Interviewer: The target is an M15 family metallopeptidase from Myroides: MPGIAPGIDGSGANKIEYKGQVEDVFVTGDAATDNKIQSLHPAIRMKATNFMKEANSESKNTLIRIAQGIRTFDEQNDLYAKGRTTEGSKVTNAKGGYSNHNFGLAFDIVGITNGKVDYDLDWNSLSTMGKSHGFEWGGDWKKFKDKPHFQNMFGNSIQSLRNKYNSGNRENGYVKF

The starting minibinder is: MKEEEQLAEALFSFTVRLFDQNPKPPSFAQVLELLLAQAKENGDELEDLQAFINALRDAYEAVKRLVRQ

Co-folded model of the target and the binder:
Amino acid sequence: MPGIAPGIDGSGANKIEYKGQVEDVFVTGDAATDNKIQSLHPAIRMKATNFMKEANSESKNTLIRIAQGIRTFDEQNDLYAKGRTTEGSKVTNAKGGYSNHNFGLAFDIVGITNGKVDYDLDWNSLSTMGKSHGFEWGGDWKKFKDKPHFQNMFGNSIQSLRNKYNSGNRENGYVKF
Amino acid sequence: MKEEEQLAEALFSFTVRLFDQNPKPPSFAQVLELLLAQAKENGDELEDLQAFINALRDAYEAVKRLVRQ
Repeated sequence: MPGIAPGIDGSGANKIEYKGQVEDVFVTGDAATDNKIQSLHPAIRMKATNFMKEANSESKNTLIRIAQGIRTFDEQNDLYAKGRTTEGSKVTNAKGGYSNHNFGLAFDIVGITNGKVDYDLDWNSLSTMGKSHGFEWGGDWKKFKDKPHFQNMFGNSIQSLRNKYNSGNRENGYVKF
Repeated sequence: MKEEEQLAEALFSFTVRLFDQNPKPPSFAQVLELLLAQAKENGDELEDLQAFINALRDAYEAVKRLVRQ
């Protein structure tokens, strides 16, 4: 187990040295957010870490938190199993692959103000920050805006990611693209 | 295809959030009412209301199957 010193050095929070090697760590100062980031697709973990650190450094009275990160295929299948018998193998594509969250390439943010959930955020500032860290913003969607939502699909469609995942094109449980 | 994927993602995610926030699963009518109110407040382009309702029905049924006991 690496000897991680969480929350100790803002400039070095993204890196530690362990047994002579420098390794990435994903620490924002908010344990709930840090836990969500650890489950995201490796390709966006550092981007999400840096985005959340900037968002919180610019926020005065509100903690900016990742409320929803990955919903894994396992978690989605577990929800499916709770609604069916053990014989409830797929009849439809009700299992994973319908959401960018299933691939760990999307996350939703929320504010915590005075200990309460707060969606009345400075979305202009937050979206600008998210984009500068490489994310697309759901608040730009025309048919139905999803302001909490940030993602980077690296040019893939959901269908392309499903096909790659289902064909076994994976690394450490995450779709490889 | 990209706007349709964005719509499906947004509707699915919103529906999941509503199911997660409520101990009793919301009805389709309740979800639709909340989404239409949000769309109006945000100035979303609902050029084809029936297509929107159909997309929401697909998302709702998918989430309902995922969380049904």

Designer: All structures and binding outcomes here are model predictions, so experiments might show something different.

Interviewer: What does A10→D do in the binder's first helix?

Designer: It weakens predicted binding. A10 nestles against target W141, F144 and D146, and the mutant has no reliable placement. Aspartate may crowd that spot and repel D146.

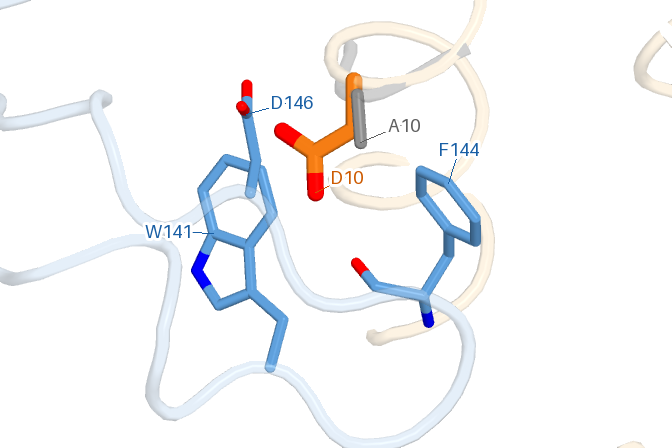
A10→D overlaid on the earlier pose, with the old side chain gray, the new one orange, and target W141, F144 and D146 blue. Throughout, dashed lines are the polar contacts of just the one model drawn; the description keeps to bonds found in a majority of the models.

Interviewer: What about E5→T in that helix, with G43→Y in a loop?

Designer: This mutant is a poorer predicted binder. E5 only grazes target S157 and I158, as G43 does target K145. With the new pose uncertain, these faint contacts don't explain the loss.

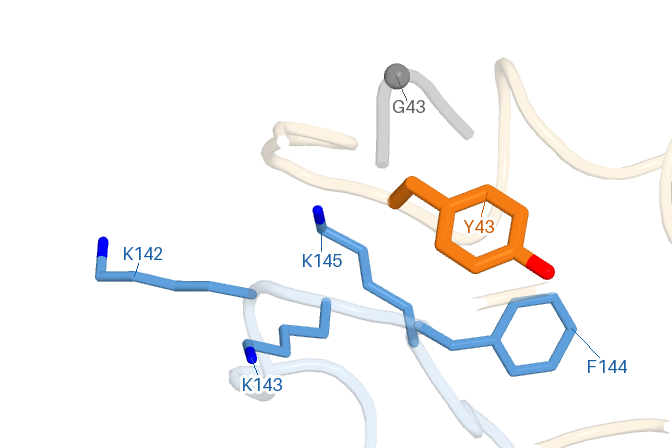
G43→Y overlaid on the earlier pose, near target K142 through K145.

Interviewer: And Q6→H, in the first helix?

Designer: It is predicted to be harmless, with no real gain, so the start remains the working design. Q6 rests on target W141. Histidine might do likewise, but its placement is unresolved.

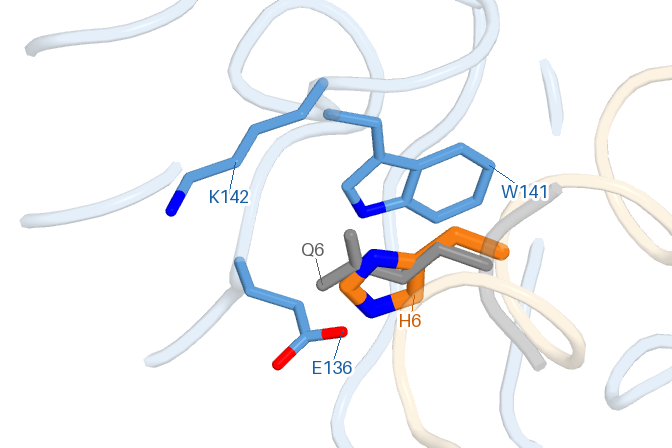
Q6→H beside target E136, W141 and K142.

Interviewer: How does S13→N fare, further along that helix?

Designer: Predicted binding is far stronger, and this becomes the working design. Serine merely brushes target S99, H101 and D146, whereas asparagine hydrogen-bonds to target R71, D146 and H149. Its longer side chain ends in an amide that both donates and accepts hydrogen bonds, which seems to suit this polar cluster. That apparently outweighs binder Q38 and L66 losing their packing against target F144 and Q76, respectively.

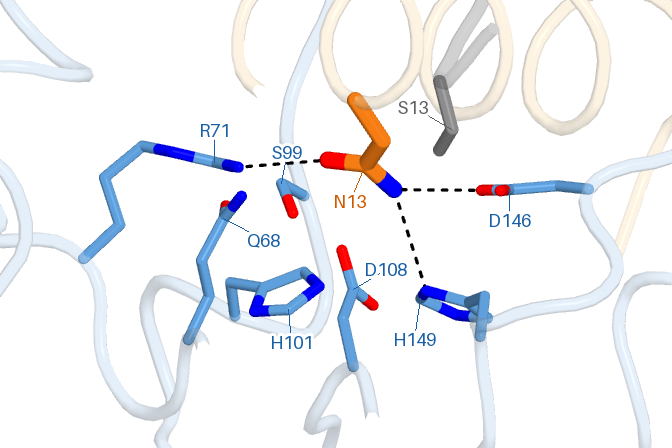
S13→N among target R71, S99, H101, D146 and H149.

Interviewer: What happens with A10→K and R17→Y, both in the first helix?

Designer: Together they are predicted to diminish binding sharply, and no dependable pose emerges. Lysine may be too long for alanine's niche. Tyrosine lacks the charge of R17, which forms salt bridges with target D108 and D146 and lies against Y119 and P148. Either replacement could be responsible.

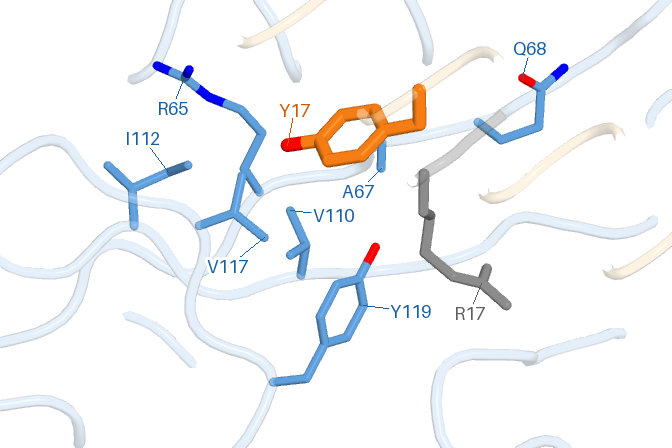
R17→Y with target Q68, V110 and Y119.

Interviewer: And R17→L by itself?

Designer: That mutant is a far poorer predicted binder, with no trustworthy placement. Leucine cannot pair with the target's two aspartates, which suggests that hydrophobic packing is no substitute for arginine's charge and reach.

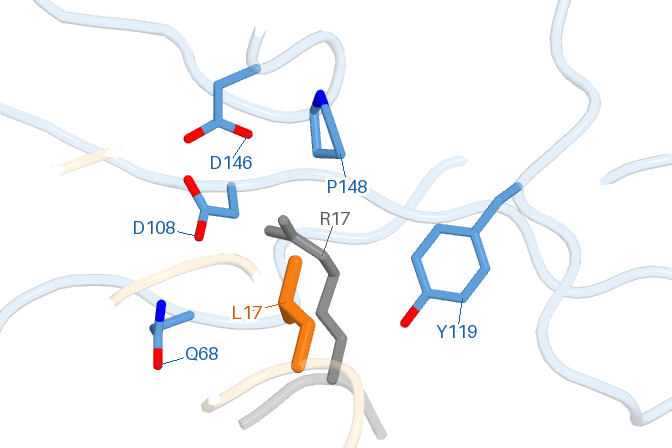
R17→L near target D108, Y119, D146 and P148.

Interviewer: What does A10→I give?

Designer: Much weaker predicted binding, and an uncertain pose. Target W141 and F144 might welcome a nonpolar neighbor, but branched isoleucine probably needs more room than alanine's methyl group occupies.

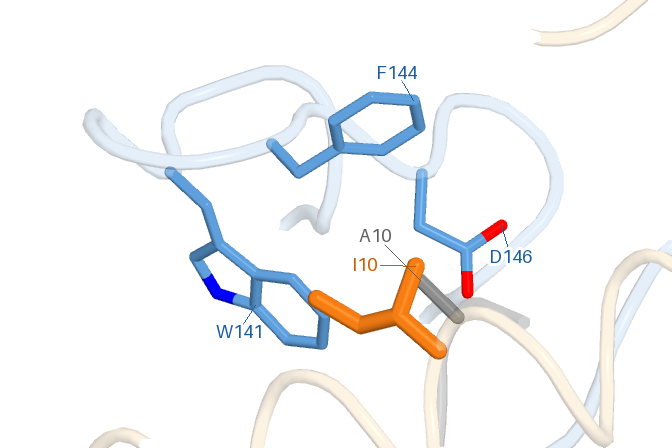
A10→I beside target W141, F144 and D146.

Interviewer: How about A10→L with Q21→N?

Designer: The pair is predicted to be very harmful. Leucine adds bulk at alanine's site, while asparagine shortens a first-helix side chain that leans on target Y119. The mutant cannot be placed reliably, and this pair alone doesn't separate the effects.

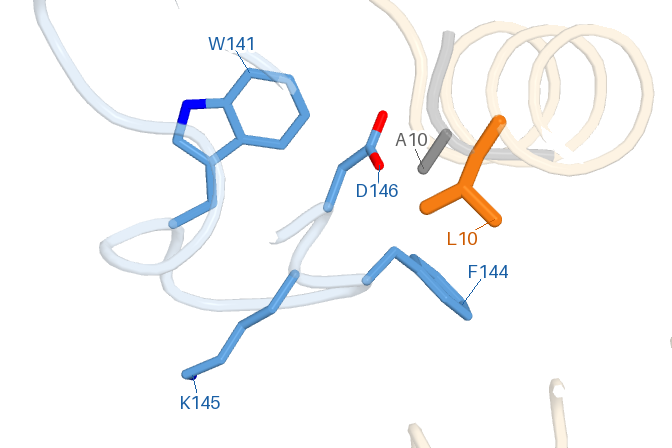
A10→L in the double mutant, with target W141, F144, K145 and D146.

Interviewer: And A10→L alone?

Designer: Predicted binding is again far weaker, with no settled pose. Leucine therefore suffices for a large loss without Q21→N, probably by holding the helix away from the target's aromatic rings.

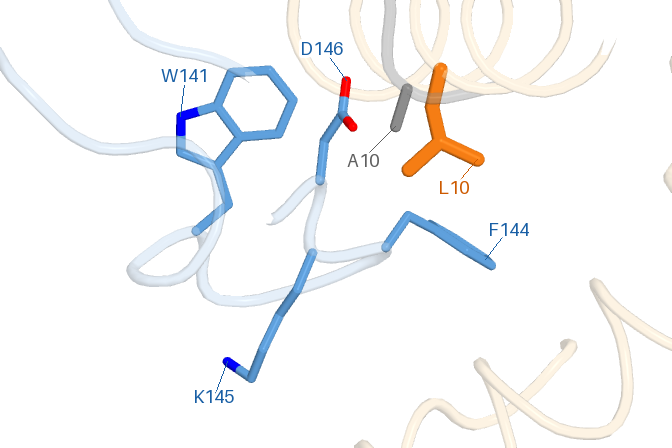
A10→L alone, with target W141, F144, K145 and D146.

Interviewer: What about D44→E, in the loop after the second helix?

Designer: It is predicted to diminish binding. D44 touches target K143 and F144, and holds K145 through a salt bridge and a hydrogen bond to its backbone. Glutamate keeps that hydrogen bond and lies against F144 and K145, but loses the salt bridge and the K143 contact. Binder L11 and F14 also come off target F144. Since the charge is unchanged, the extra length is the likely problem.

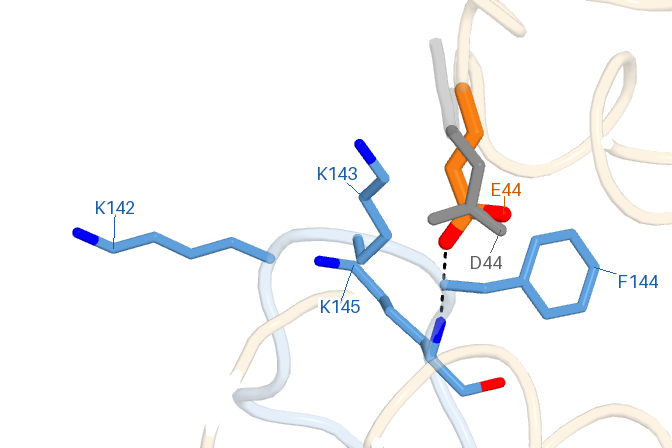
D44→E alongside target K142 through K145.

Interviewer: How does Q6→W turn out?

Designer: It makes a much poorer predicted binder, whose pose is unclear. Glutamine fits against target W141 and histidine is tolerated, so tryptophan's double ring may simply be too large.

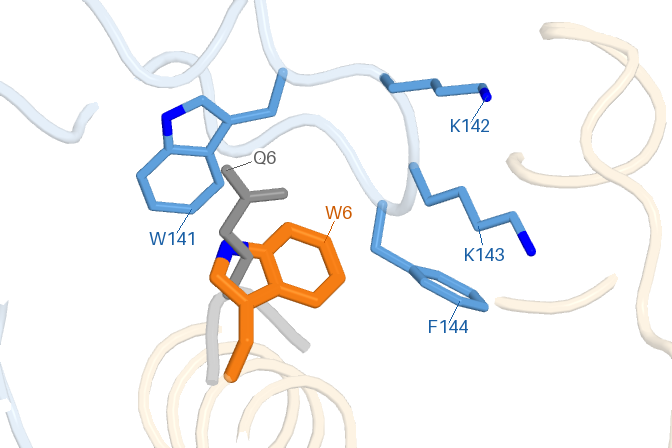
Q6→W near target W141 through F144.

Interviewer: And N13→E together with Q38→E, in the second helix?

Designer: Predicted binding is far weaker. E13 gains a salt bridge to target R71, hydrogen-bonds to S99 and touches H101, but gives up asparagine's bonds to D146 and H149. E38 settles against target F144. The binder shifts, gaining contacts such as a salt bridge from its K2 to target E136, while others go, including its A10 against target D146. An acid near D146 may be unfavorable, though neither replacement is isolated.

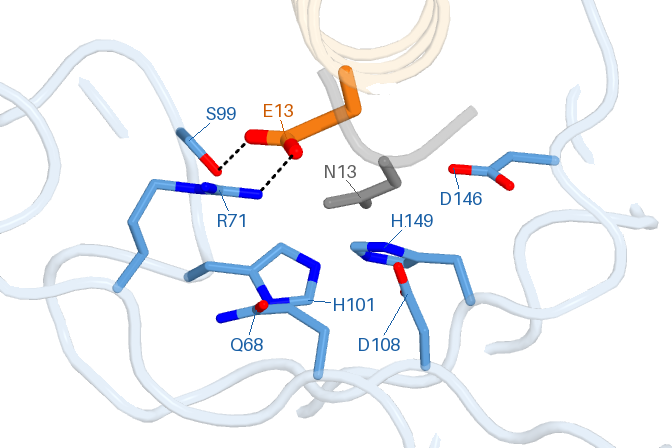
N13→E among target R71, S99, H101, D146 and H149.

Interviewer: What comes of N42→D in the second helix and F52→H in the third?

Designer: This mutant is a better predicted binder and becomes the working design. D42 turns a hydrogen bond with target K147 into a salt bridge. F52 hardly reaches target F144, whereas H52 rests on target K143 and hydrogen-bonds to its backbone. The pose shifts, adding packing from binder Q38, D44 and E45 to target F144, K145 and K142, respectively. Both replacements plausibly suit this lysine-rich loop, so the credit stays with the pair.

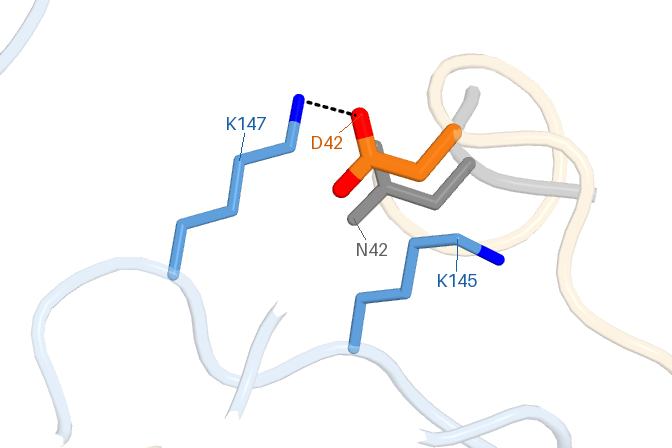
N42→D with target K145 and K147.

Interviewer: What does L35→A do in the second helix?

Designer: It is predicted to boost binding, and joins the working design. Both side chains touch target F144, so the contacts don't explain the gain. Perhaps alanine leaves the ring more room.

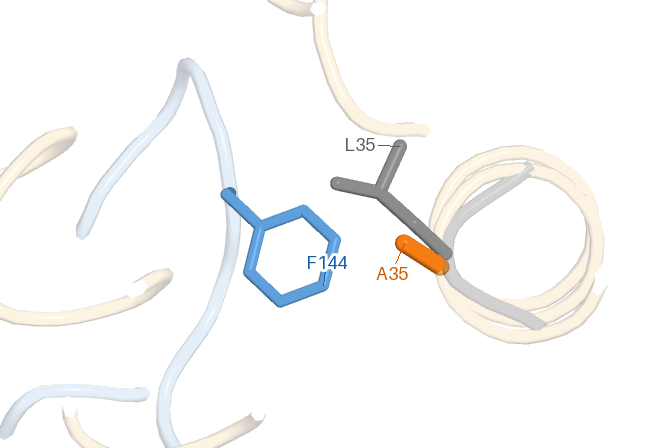
L35→A beside target F144, with the earlier binder overlaid on the new pose.

Interviewer: And E45→D, in the loop?

Designer: Predicted binding is essentially unchanged, so the working design keeps E45. The pose moves and packing against target K142 goes, but the hydrogen bond to K142 survives. It joins two backbones, which may explain why side-chain length matters little.

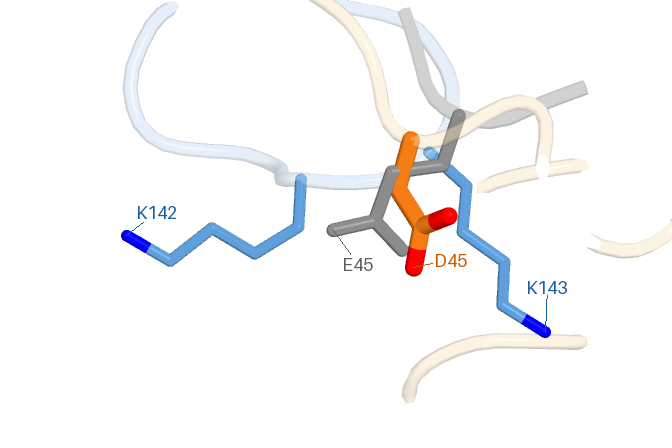
E45→D next to target K142 and K143.

Interviewer: How does L7→K fare in the first helix?

Designer: It is predicted to be very harmful. Lysine still lies against target K143, as leucine does, but brings like charges together. Binder E4 gains a salt bridge to K143, yet binder H52 trades its hydrogen bond and packing there for contact with target F144, and binder E5 leaves target I158. Repulsion may drive this rearrangement.

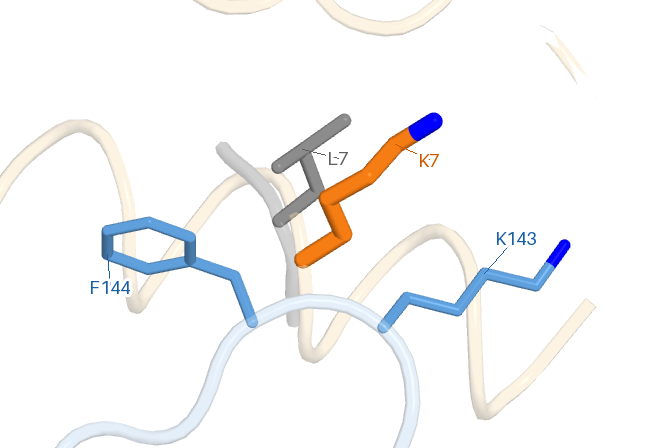
L7→K beside target K143 and F144.

Interviewer: What about A10→W with P23→W?

Designer: Predicted binding is much weaker, with no credible pose. P23 sits in a loop without lasting target contact. Tryptophan at binder position 10 fits the pattern of crowding, but losing proline could also alter that loop.

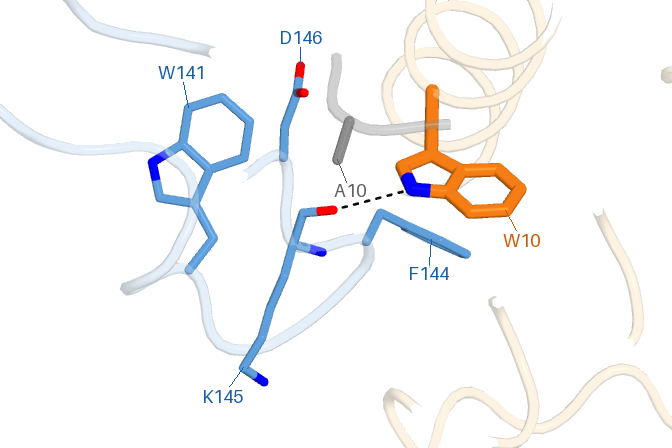
A10→W with target W141, F144, K145 and D146.

Interviewer: Which design ranks highest overall?

Designer: The one carrying S13→N, L35→A, N42→D and F52→H, a far better predicted binder than the start, with a confidently modelled interface: MKEEEQLAEALFNFTVRLFDQNPKPPSFAQVLELALAQAKEDGDELEDLQAHINALRDAYEAVKRLVRQ

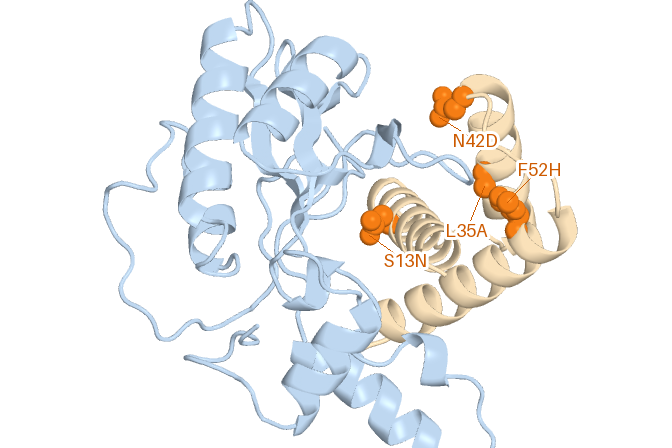
The final complex, with the target pale blue, the binder pale orange and side chains differing from the start as orange spheres.

Interviewer: What does this target want from a binder?

Designer: The predictions favor a first helix with well-matched polar groups: an amide at position 13 for target R71, D146 and H149, and arginine at 17 for target D108 and D146. Binder E9 also hydrogen-bonds to target S99 and N100, though no mutant tests it. Position 10 favors little alanine over every larger residue tried, and position 6 accepts glutamine or histidine.

Around target F144, the favored binder offers nonpolar L11, F14, A35 and A39. It meets the neighboring target lysines with aspartates at 42 and 44, leucine at 7 and a hydrogen-bonding histidine at 52, with D42 and H52 supported only as a pair. The predictions argue against bulk at 10, tryptophan at 6, positive charge at 7, losing the charge at 17, a longer acid at 44 and probably an acid at 13.